The target was the ribonuclease P protein component from Desulfobulbaceae: MGRFAFAKAQRLRTNAEFARVYRLGRRLRGDNFALIVLPNGGEHSRLGISVQRKTGNAVRRNRIKRLVREAFRQNPSLLSTPSDLVCTVRPGIALDSLAALQAGMARLISG

The starting design was a 79-residue minibinder: SNEEEEKEELKDELDFILDLLKNFLKEGKLPEEITEEIRAMVKKVEKVLKSDSSVEELEELIKEVLKLFEIIEKNYDED

Predicted starting complex, target first:
């Protein structure tokens, strides 16, 4: 387990990577968030997170991003095929339950 | 109603797209011609989000932005 291994290797890094996923990915829409999924042909899945600006200030939005990353990190088998994911988050998402977020992500993937 | 739910979903997509377009502008790494196209698209999306647009108008705008994303990606490879 290397320093920053999860944060760097498992995150989308550039706006172009986000745009590619949004252009080519499969959309899975839930009540308070959506996942856009694009198989990447690599060895691990990667996650990008976008939180709508009206959700709150920068501190609140960064808290939401951290919660989403933790939900993704704790479920490494969420996708059977390594994929780039973009998670878009709307206001009204329950920030109080990591388990609810994990269950919601699994429902969208399996549904 | 189902139409109102569909409009809300499309507006959410446009909101995300709008943020991404603005991020490309902040980077400042694209040719001026492409940058002007992005600026024009930002204004168009902002106007549509403030208006009472139909599902069809929202879907068409999303298609326009996805086409612009493709152009943006291709200019990264050439520069």
């Amino acid at each position: 387990m290397g320093r920053f291994a999860f944060a760097k290797a498992q995150r989308l890094r550039t706006n172009a990577e986000f745009a590619r996923v949004y252009r080519l990915g499969r959309r899975l829409r839930g009540d308070n968030f959506a996942l856009i999924v694009l198989p990447n042909g690599g060895e691990h899945s990667r996650l990008g997170i976008s939180v709508q600006r009206k959700t709150g200030n920068a501190v609140r939005r960064n808290r939401i991003k951290r919660l989403v990353r933790e939900a993704f990190r704790q479920n490494p088998s969420l996708l059977s095929t390594p994929s780039d994911l973009v998670c878009t988050v709307r206001p009204g998402i329950a920030l109080d339950s990591l388990a609810a977020l994990q269950a919601g992500m699994a429902r969208l993937i399996s549904g | 109603s189902n139409e109102e739910e569909e409009k809300e979903e499309l507006k959410d997509e446009l909101d995300f797209i709008l943020d991404l377009l603005k991020n490309f502008l902040k980077e400042g790494k694209l040719p001026e011609e492409i940058t002007e196209e992005i600026r024009a698209m930002v204004k168009k999306v902002e106007k549509v989000l403030k208006s009472d647009s139909s599902v069809e108008e929202l879907e068409e705008l999303i298609k326009e932005v996805l086409k612009l994303f493709e152009i943006i990606e291709k200019n990264y490879d050439e520069d």

The site on the target comprised a helix (Asn15, Ala16, Phe18, Ala19, Arg20, Tyr22, Arg23), neighbouring strands (Arg27, Arg29, Ile36, Ser50, Val51, Val86, Thr88) and loop residues Gln52 and Arg90. The binder met it with helices 1 and 3. All structures and binding effects here were computed, not measured. Each round made its replacements in the best design so far, called the template.

## Round 1

Leu20Ile and Asn23Arg altered helix 1, where Leu20 had packed against target Asn15, Phe18 and Ala19, and Asn23 had grazed target Asn15. As a result, much predicted affinity was lost.

Ile20 no longer reached target Asn15. The new arginine hydrogen-bonded to the target's Ile49 backbone, but binder Asp19 lost its salt bridge to target Arg53. Extra positive charge may have been unwelcome on this basic surface.

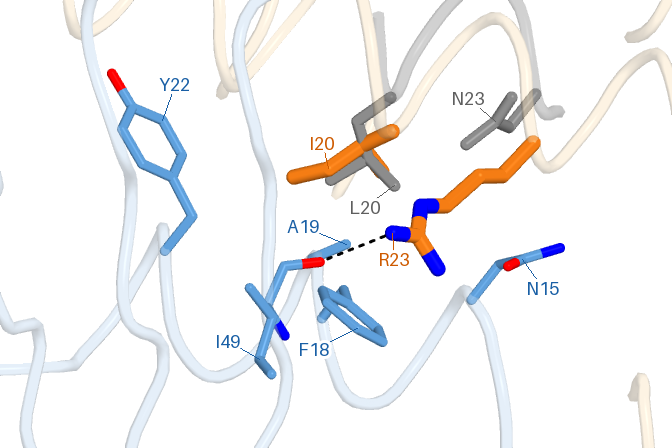
Leu20Ile and Asn23Arg near target Asn15, Phe18, Ala19 and Ile49, with old side chains gray, new ones orange and target residues blue. In every panel, a dashed line is a polar contact in that particular model; the text goes by what most predictions agree on, which may be fewer bonds.

## Round 2

Glu13Asp shortened a helix 1 residue that had touched target Tyr22 and paired with Arg27 and Arg29. Leu66Lys replaced a helix 3 residue with little target contact. This variant was predicted to be a stronger binder and became the template.

Asp13 kept both salt bridges and added a hydrogen bond to target Tyr22, while Lys66 packed on target Tyr22 and Arg23. Binder Ile62 also reached the tyrosine. Enclosing that ring more fully probably helped, though either replacement could have been responsible.

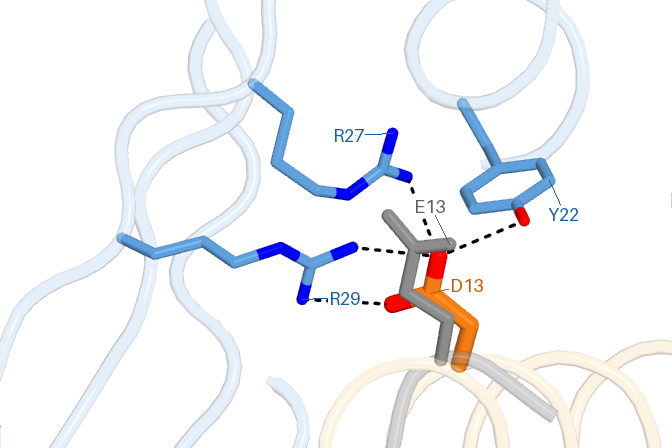
Glu13Asp with target Tyr22, Arg27 and Arg29.

## Round 3

Asp13Glu, Asp15Ser, Asp19His and Leu20Val all fell in helix 1. The aspartates had engaged target Tyr22, Arg27 and Arg29 (Asp13), Gln52 (Asp15) and Arg53 (Asp19), while Leu20 lay against the target helix. With these replacements, the binder likely ranked below the template.

Salt bridges to target Arg29 and Arg53 disappeared, Ser15 only brushed target Gln52, and the shorter Val20 left target Phe18. Weaker charge pairing and thinner packing were both plausible causes.

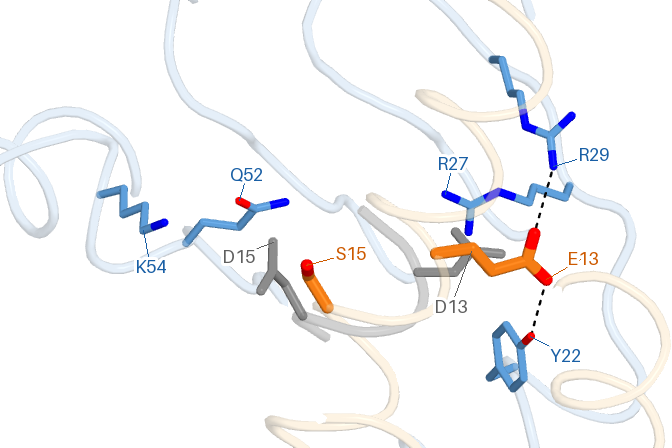
Asp13Glu and Asp15Ser with target Tyr22, Arg27, Arg29 and Gln52.

## Round 4

The replacements were Ile17Leu, Glu27His, Lys66Gln and Asp79Val. Ile17 and Lys66 had flanked target Tyr22, Glu27 had hydrogen-bonded to target Asn15, and Asp79 had no lasting contact. The modelled variant was a far weaker binder than the template.

Leu17 and Gln66 still touched target Tyr22, but Gln66 missed target Arg23, and His27 and Val79 made no stable contact. Binder Asn23 and Phe24 also lost packing, suggesting a looser hold on the start of the target helix.

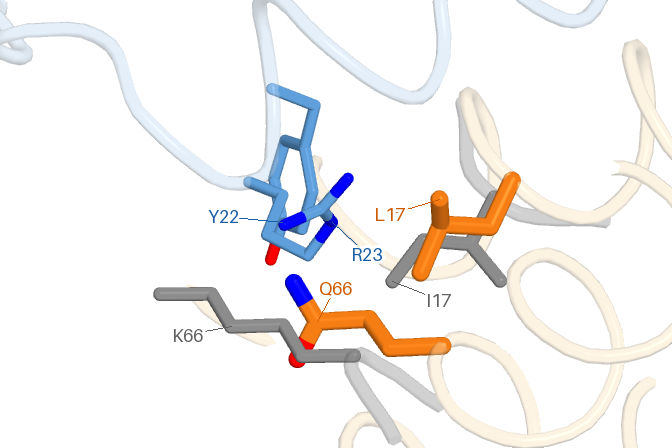
Lys66Gln and Ile17Leu with target Tyr22 and Arg23.

## Round 5

This round combined Glu8Tyr, Phe16Lys, Leu20Phe and Glu73Pro. Glu8 had skimmed target Arg90, Phe16 had nestled among target Phe18, Tyr22, Ser50, Val86 and Thr88, Leu20 had lain beside target Ala19, and Glu73 had engaged target Arg20 and Arg23. In predicted binding, this was a large step backward.

No reliable placement of the binder emerged, so there were no contacts to interpret. Burying a lysine in a largely nonpolar pocket and putting proline into helix 3 were both chemically suspect.

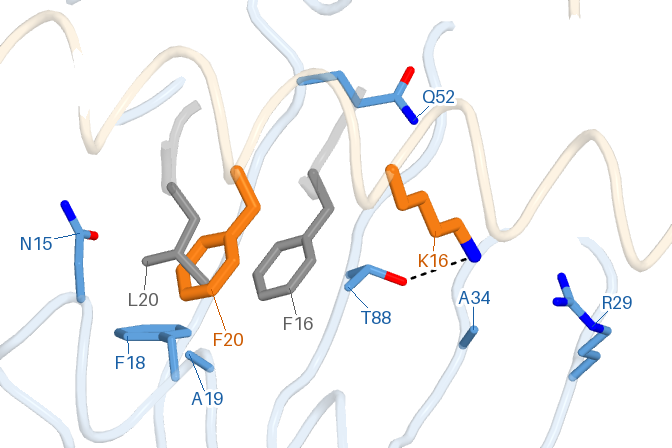
Phe16Lys and Leu20Phe with target Phe18, Ala19, Gln52 and Thr88.

## Round 6

Phe16Leu replaced the ring in the pocket between the target's helix and strands, and Glu27Asp shortened a partner of target Asn15. For this variant, binding was expected to be weaker than the template's.

Leu16 retained target Tyr22 and Thr88 but lost Phe18, Ser50 and Val86. Asp27 kept the hydrogen bond without the packing. Leucine probably underfilled the pocket without offering any polar contact in return.

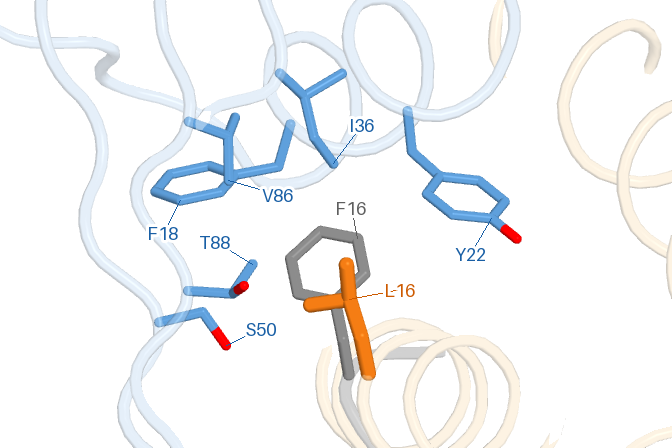
Phe16Leu with target Phe18, Tyr22, Ser50, Val86 and Thr88.

## Round 7

Glu8Asp, Lys66Ile, Glu73Ala and Glu78Tyr came together. Glu8 and Glu78 had little or no contact, Lys66 had rested on target Tyr22 and Arg23, and Glu73 had bonded to target Arg20 and Arg23. Computed affinity toward the target was lost.

Ile66 preserved the packing, Asp8 and Tyr78 stayed clear of the target, and Ala73 gave up a hydrogen bond and salt bridge with little in exchange. That loss may have contributed, as may the loss of binder Glu27's bond to target Asn15.

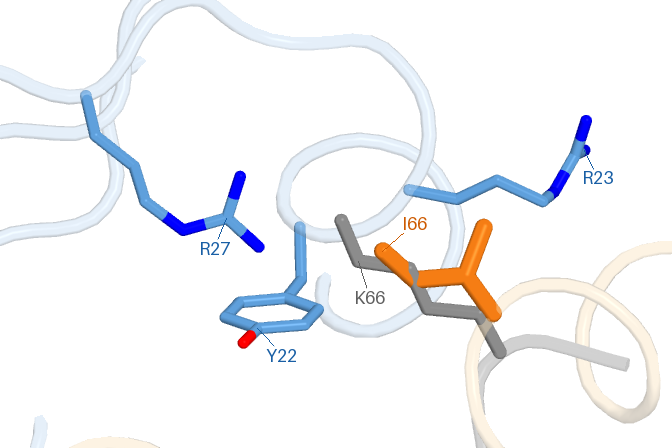
Lys66Ile with target Tyr22, Arg23 and Arg27.

## Round 8

Glu27Gln neutralized a hydrogen-bond partner of target Asn15, and Asp79Tyr changed the free terminal residue. The variant was predicted to bind much like the template, which was retained.

Gln27 barely reached target Asn15, and Tyr79 found no partner. Binder Asn23 and the Leu20 backbone now hydrogen-bonded to that asparagine, apparently making the Glu27 bond dispensable.

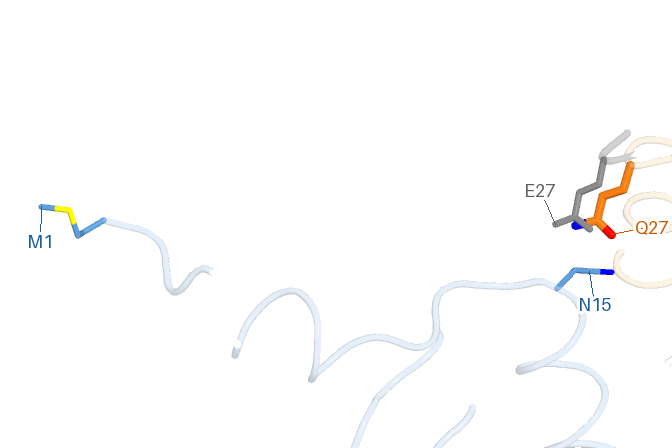
Glu27Gln with target Met1 and Asn15.

## Round 9

Leu20Ile and Ile62Met changed residues that had packed on the target helix, Leu20 at Asn15, Phe18 and Ala19, and Ile62 at Tyr22. With this pair, the binder likely ranked below the template.

Ile20 picked up target Tyr22, whereas Met62 lost it. Binder Phe16 shifted from target Phe18 and Val86 toward Val51, Gln52 and Val89. Branching closer to the backbone at position 20 may have unseated the neighbouring ring.

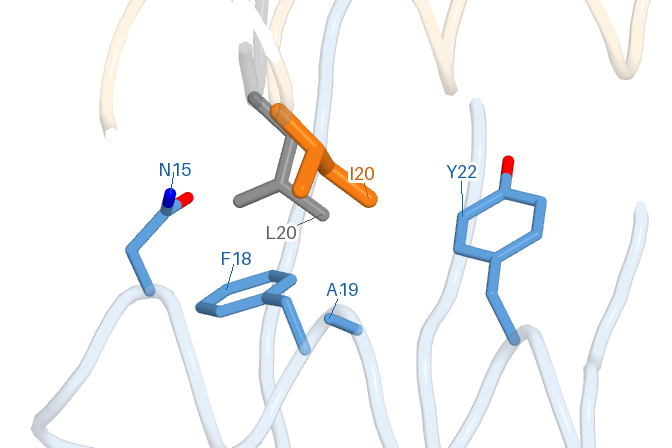
Leu20Ile with target Asn15, Phe18, Ala19 and Tyr22.

## Round 10

Asp13Asn removed the charge facing target Arg27 and Arg29, and Phe16Asn put a small amide in place of the pocket's ring. In the model, this variant was about as effective a binder as the template, which stayed.

Asn13 only packed on target Arg27, while Asn16 touched target Tyr22 and Thr88 and hydrogen-bonded to Gln52. New salt bridges linked binder Glu9 and Asp12 to target Arg27, and binder Asp15 to target Lys54. These polar contacts may have offset the losses.

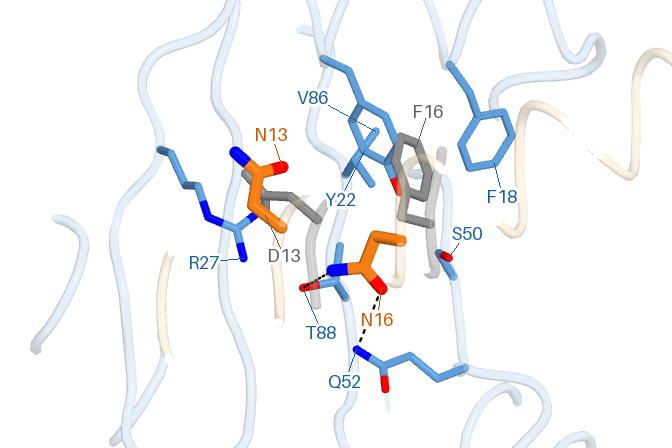
Phe16Asn and Asp13Asn with target Tyr22, Arg27, Gln52 and Thr88.

## Round 11

Phe24Gln replaced a helix 1 ring that had covered target Asn15, Ala16 and Ala19. Lys66Trp enlarged the residue over target Tyr22 and Arg23. For predicted binding, the pair was a major step back from the template.

Gln24 hydrogen-bonded to target Asn15 but left both alanines, and Trp66 gained no new partners. Small, nonpolar alanines let a ring lie close to a helix, so uncovering them was a likely cost.

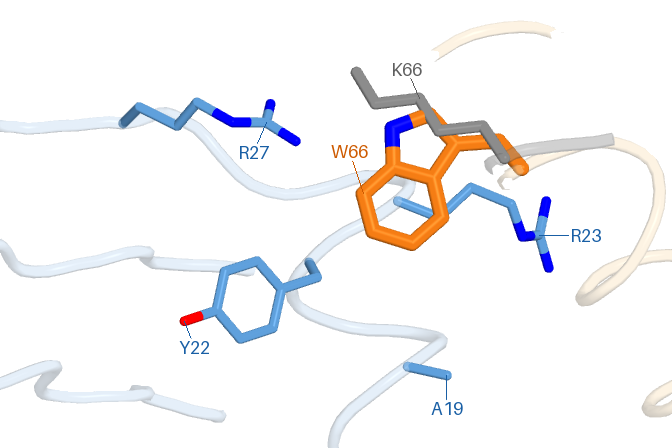
Lys66Trp with target Ala19, Tyr22, Arg23 and Arg27.

## Round 12

Glu9Trp and Glu73Ile removed salt bridges at opposite ends of the interface, to target Arg29 and Arg23 respectively. Binding was expected to be on par with the template's, and neither was carried forward.

Trp9 spread over target Arg29, Gly30, Phe33, Ala34 and Arg90, and Ile73 packed on target Ala19 and Arg20. Binder Glu6 and Glu70 took over the salt bridges, which may explain why little changed overall.

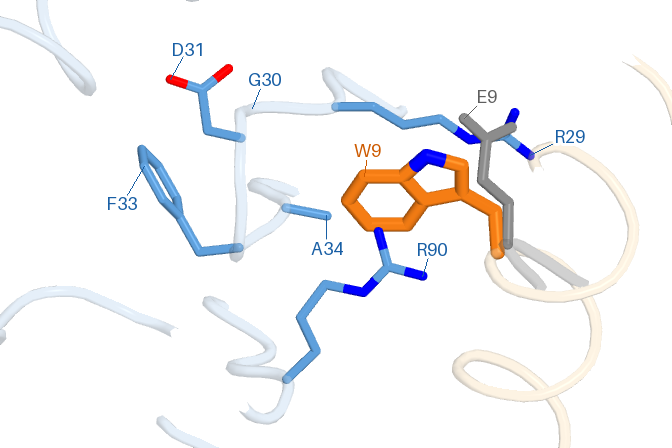
Glu9Trp with target Arg29, Gly30, Phe33, Ala34 and Arg90.

## Round 13

The replacements were Asp15Gly, Phe16Trp, Phe24Asn and Glu73Lys. The old residues had touched, in order, the target's Gln52, its pocket, its helix alanines, and its Arg20 and Arg23. Predicted affinity fell sharply as a result.

The binder could not be placed with any confidence. Possible causes included a crowded pocket, lost nonpolar cover and a lysine facing arginines.

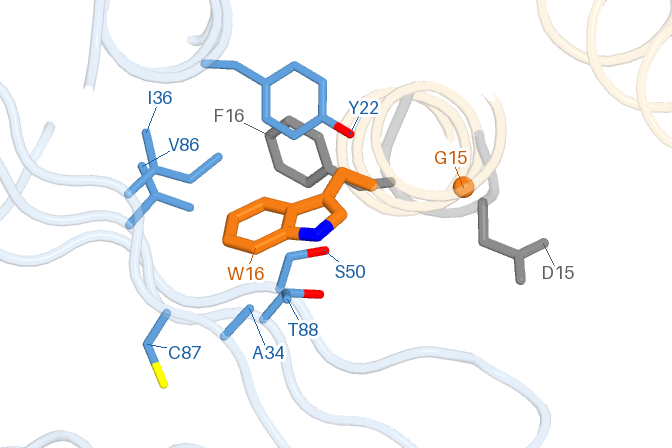
Phe16Trp and Asp15Gly with target Tyr22, Ile36, Ser50, Val86 and Thr88.

## Round 14

Glu8Met, Ile17Gly and Asp19Lys altered helix 1, and Val65Ile helix 3. Glu8 had grazed target Arg90, Ile17 had packed on target Tyr22, Asp19 had paired with target Arg53, and Val65 had no steady contact. The variant was predicted to bind more strongly and became the new template.

Met8 packed on target Arg90, and Lys19 hydrogen-bonded to target Ser50. Gly17 largely withdrew from target Tyr22 as Ile65 reached it, and binder Phe16 extended to target Ile36. Removing bulk at position 17 may have let the binder settle closer, though no replacement was tested alone.

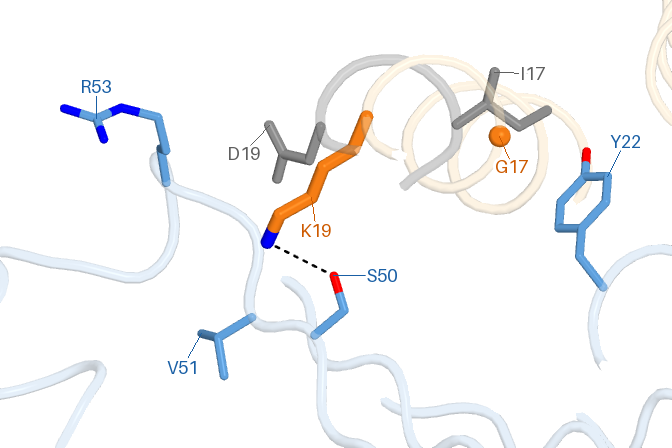
Asp19Lys and Ile17Gly with target Tyr22, Ser50 and Arg53.

## Round 15

Phe16Asn and Leu20Val shrank neighbours that had both packed on target Phe18 and Tyr22. With these replacements, the binder likely ranked below the template.

Asn16 hydrogen-bonded to target Ser50 and Thr88 but lost Phe18, Ile36 and Val86, and Val20 lost target Tyr22. Asn16 had been tolerated in round 10, so the cost may have come from valine, from shrinking both together or from the different background.

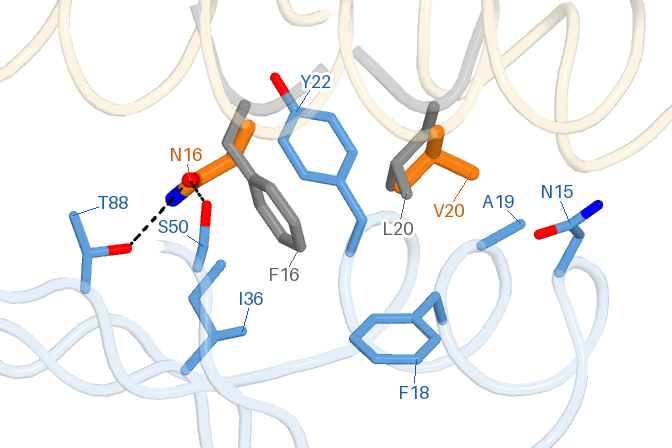
Phe16Asn and Leu20Val with target Phe18, Tyr22, Ile36, Ser50 and Thr88.

## Round 16

Glu9Ser and Asp15Asn removed acids from helix 1. Glu9 had leaned on target Arg29, and Asp15 had brushed target Gln52. The modelled variant was as effective a binder as the template, which was kept.

Ser9 scarcely touched target Arg29, and the binder's Asn15 made no lasting contact. Neither acid had formed a salt bridge in this template, so there was probably little to lose.

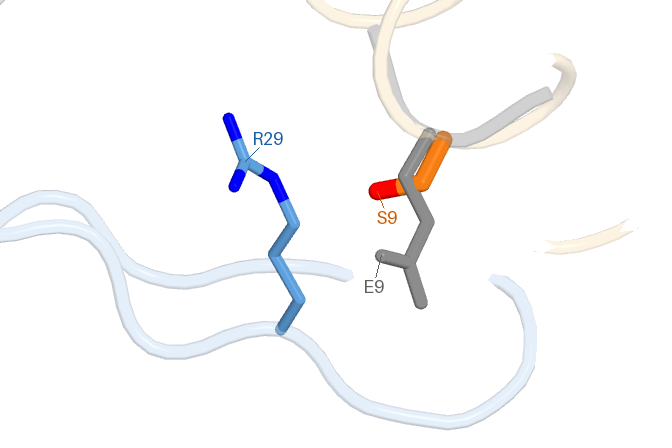
Glu9Ser with target Arg29.

## Round 17

Phe16Trp, Leu20Phe, Lys66Arg and Phe69Ile replaced residues that had all packed around target Tyr22, with Phe69 also covering target Ala19 and Arg23. In predicted binding, this was a large step backward.

Trp16 lost target Phe18, Ile36 and Val86 and met Val51 and Gln52 instead. Phe20 and Ile69 kept the same partners, while Arg66 and binder Ile62 left target Tyr22. The enlarged side chains may have prevented a close fit.

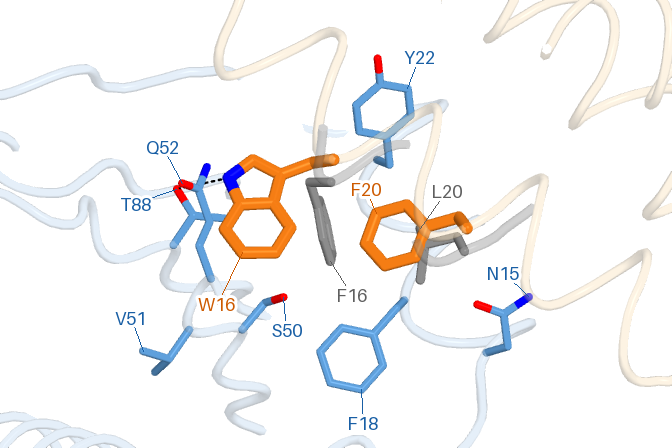
Phe16Trp and Leu20Phe with target Phe18, Tyr22, Val51 and Gln52.

## What the target favored

The best design, from round 14, carried Glu8Met, Glu13Asp, Ile17Gly, Asp19Lys, Val65Ile and Leu66Lys: SNEEEEKMELKDDLDFGLKLLKNFLKEGKLPEEITEEIRAMVKKVEKVLKSDSSVEELEELIKEIKKLFEIIEKNYDED

It was predicted to bind far better than the starting design, with a confidently modelled interface.

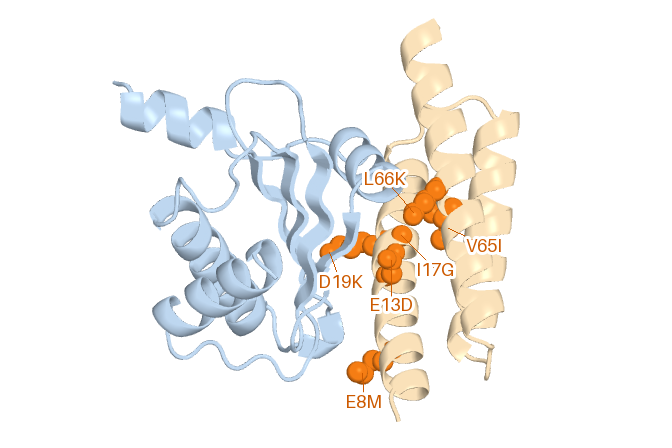
The final complex, with the target pale blue, the binder pale orange and side chains that differ from the start as orange spheres.

The predictions favored a closely fitted nonpolar centre: binder Phe16 in the pocket by target Phe18, Ile36 and Val86, Leu20 against the target helix, and Phe24 over its alanines. Target Tyr22 was best enclosed by binder Ile62, Ile65, Lys66 and Phe69, with a small residue at position 17 and a hydrogen bond from Asp13.

At the rim, the favored design paired binder Asp12, Asp13 and Glu73 with target arginines, and hydrogen-bonded Lys19 to target Ser50 and Asn23 to target Asn15. Binder positions 9, 15, 27 and 79 appeared tolerant, and acids seemed replaceable where a neighbour took over.

Most replacements were tested in groups, so the cautions are inferences. The predictions favored avoiding leucine, lysine or tryptophan at binder position 16, isoleucine, valine or phenylalanine at 20, polar residues at 24, and proline or lysine at 73.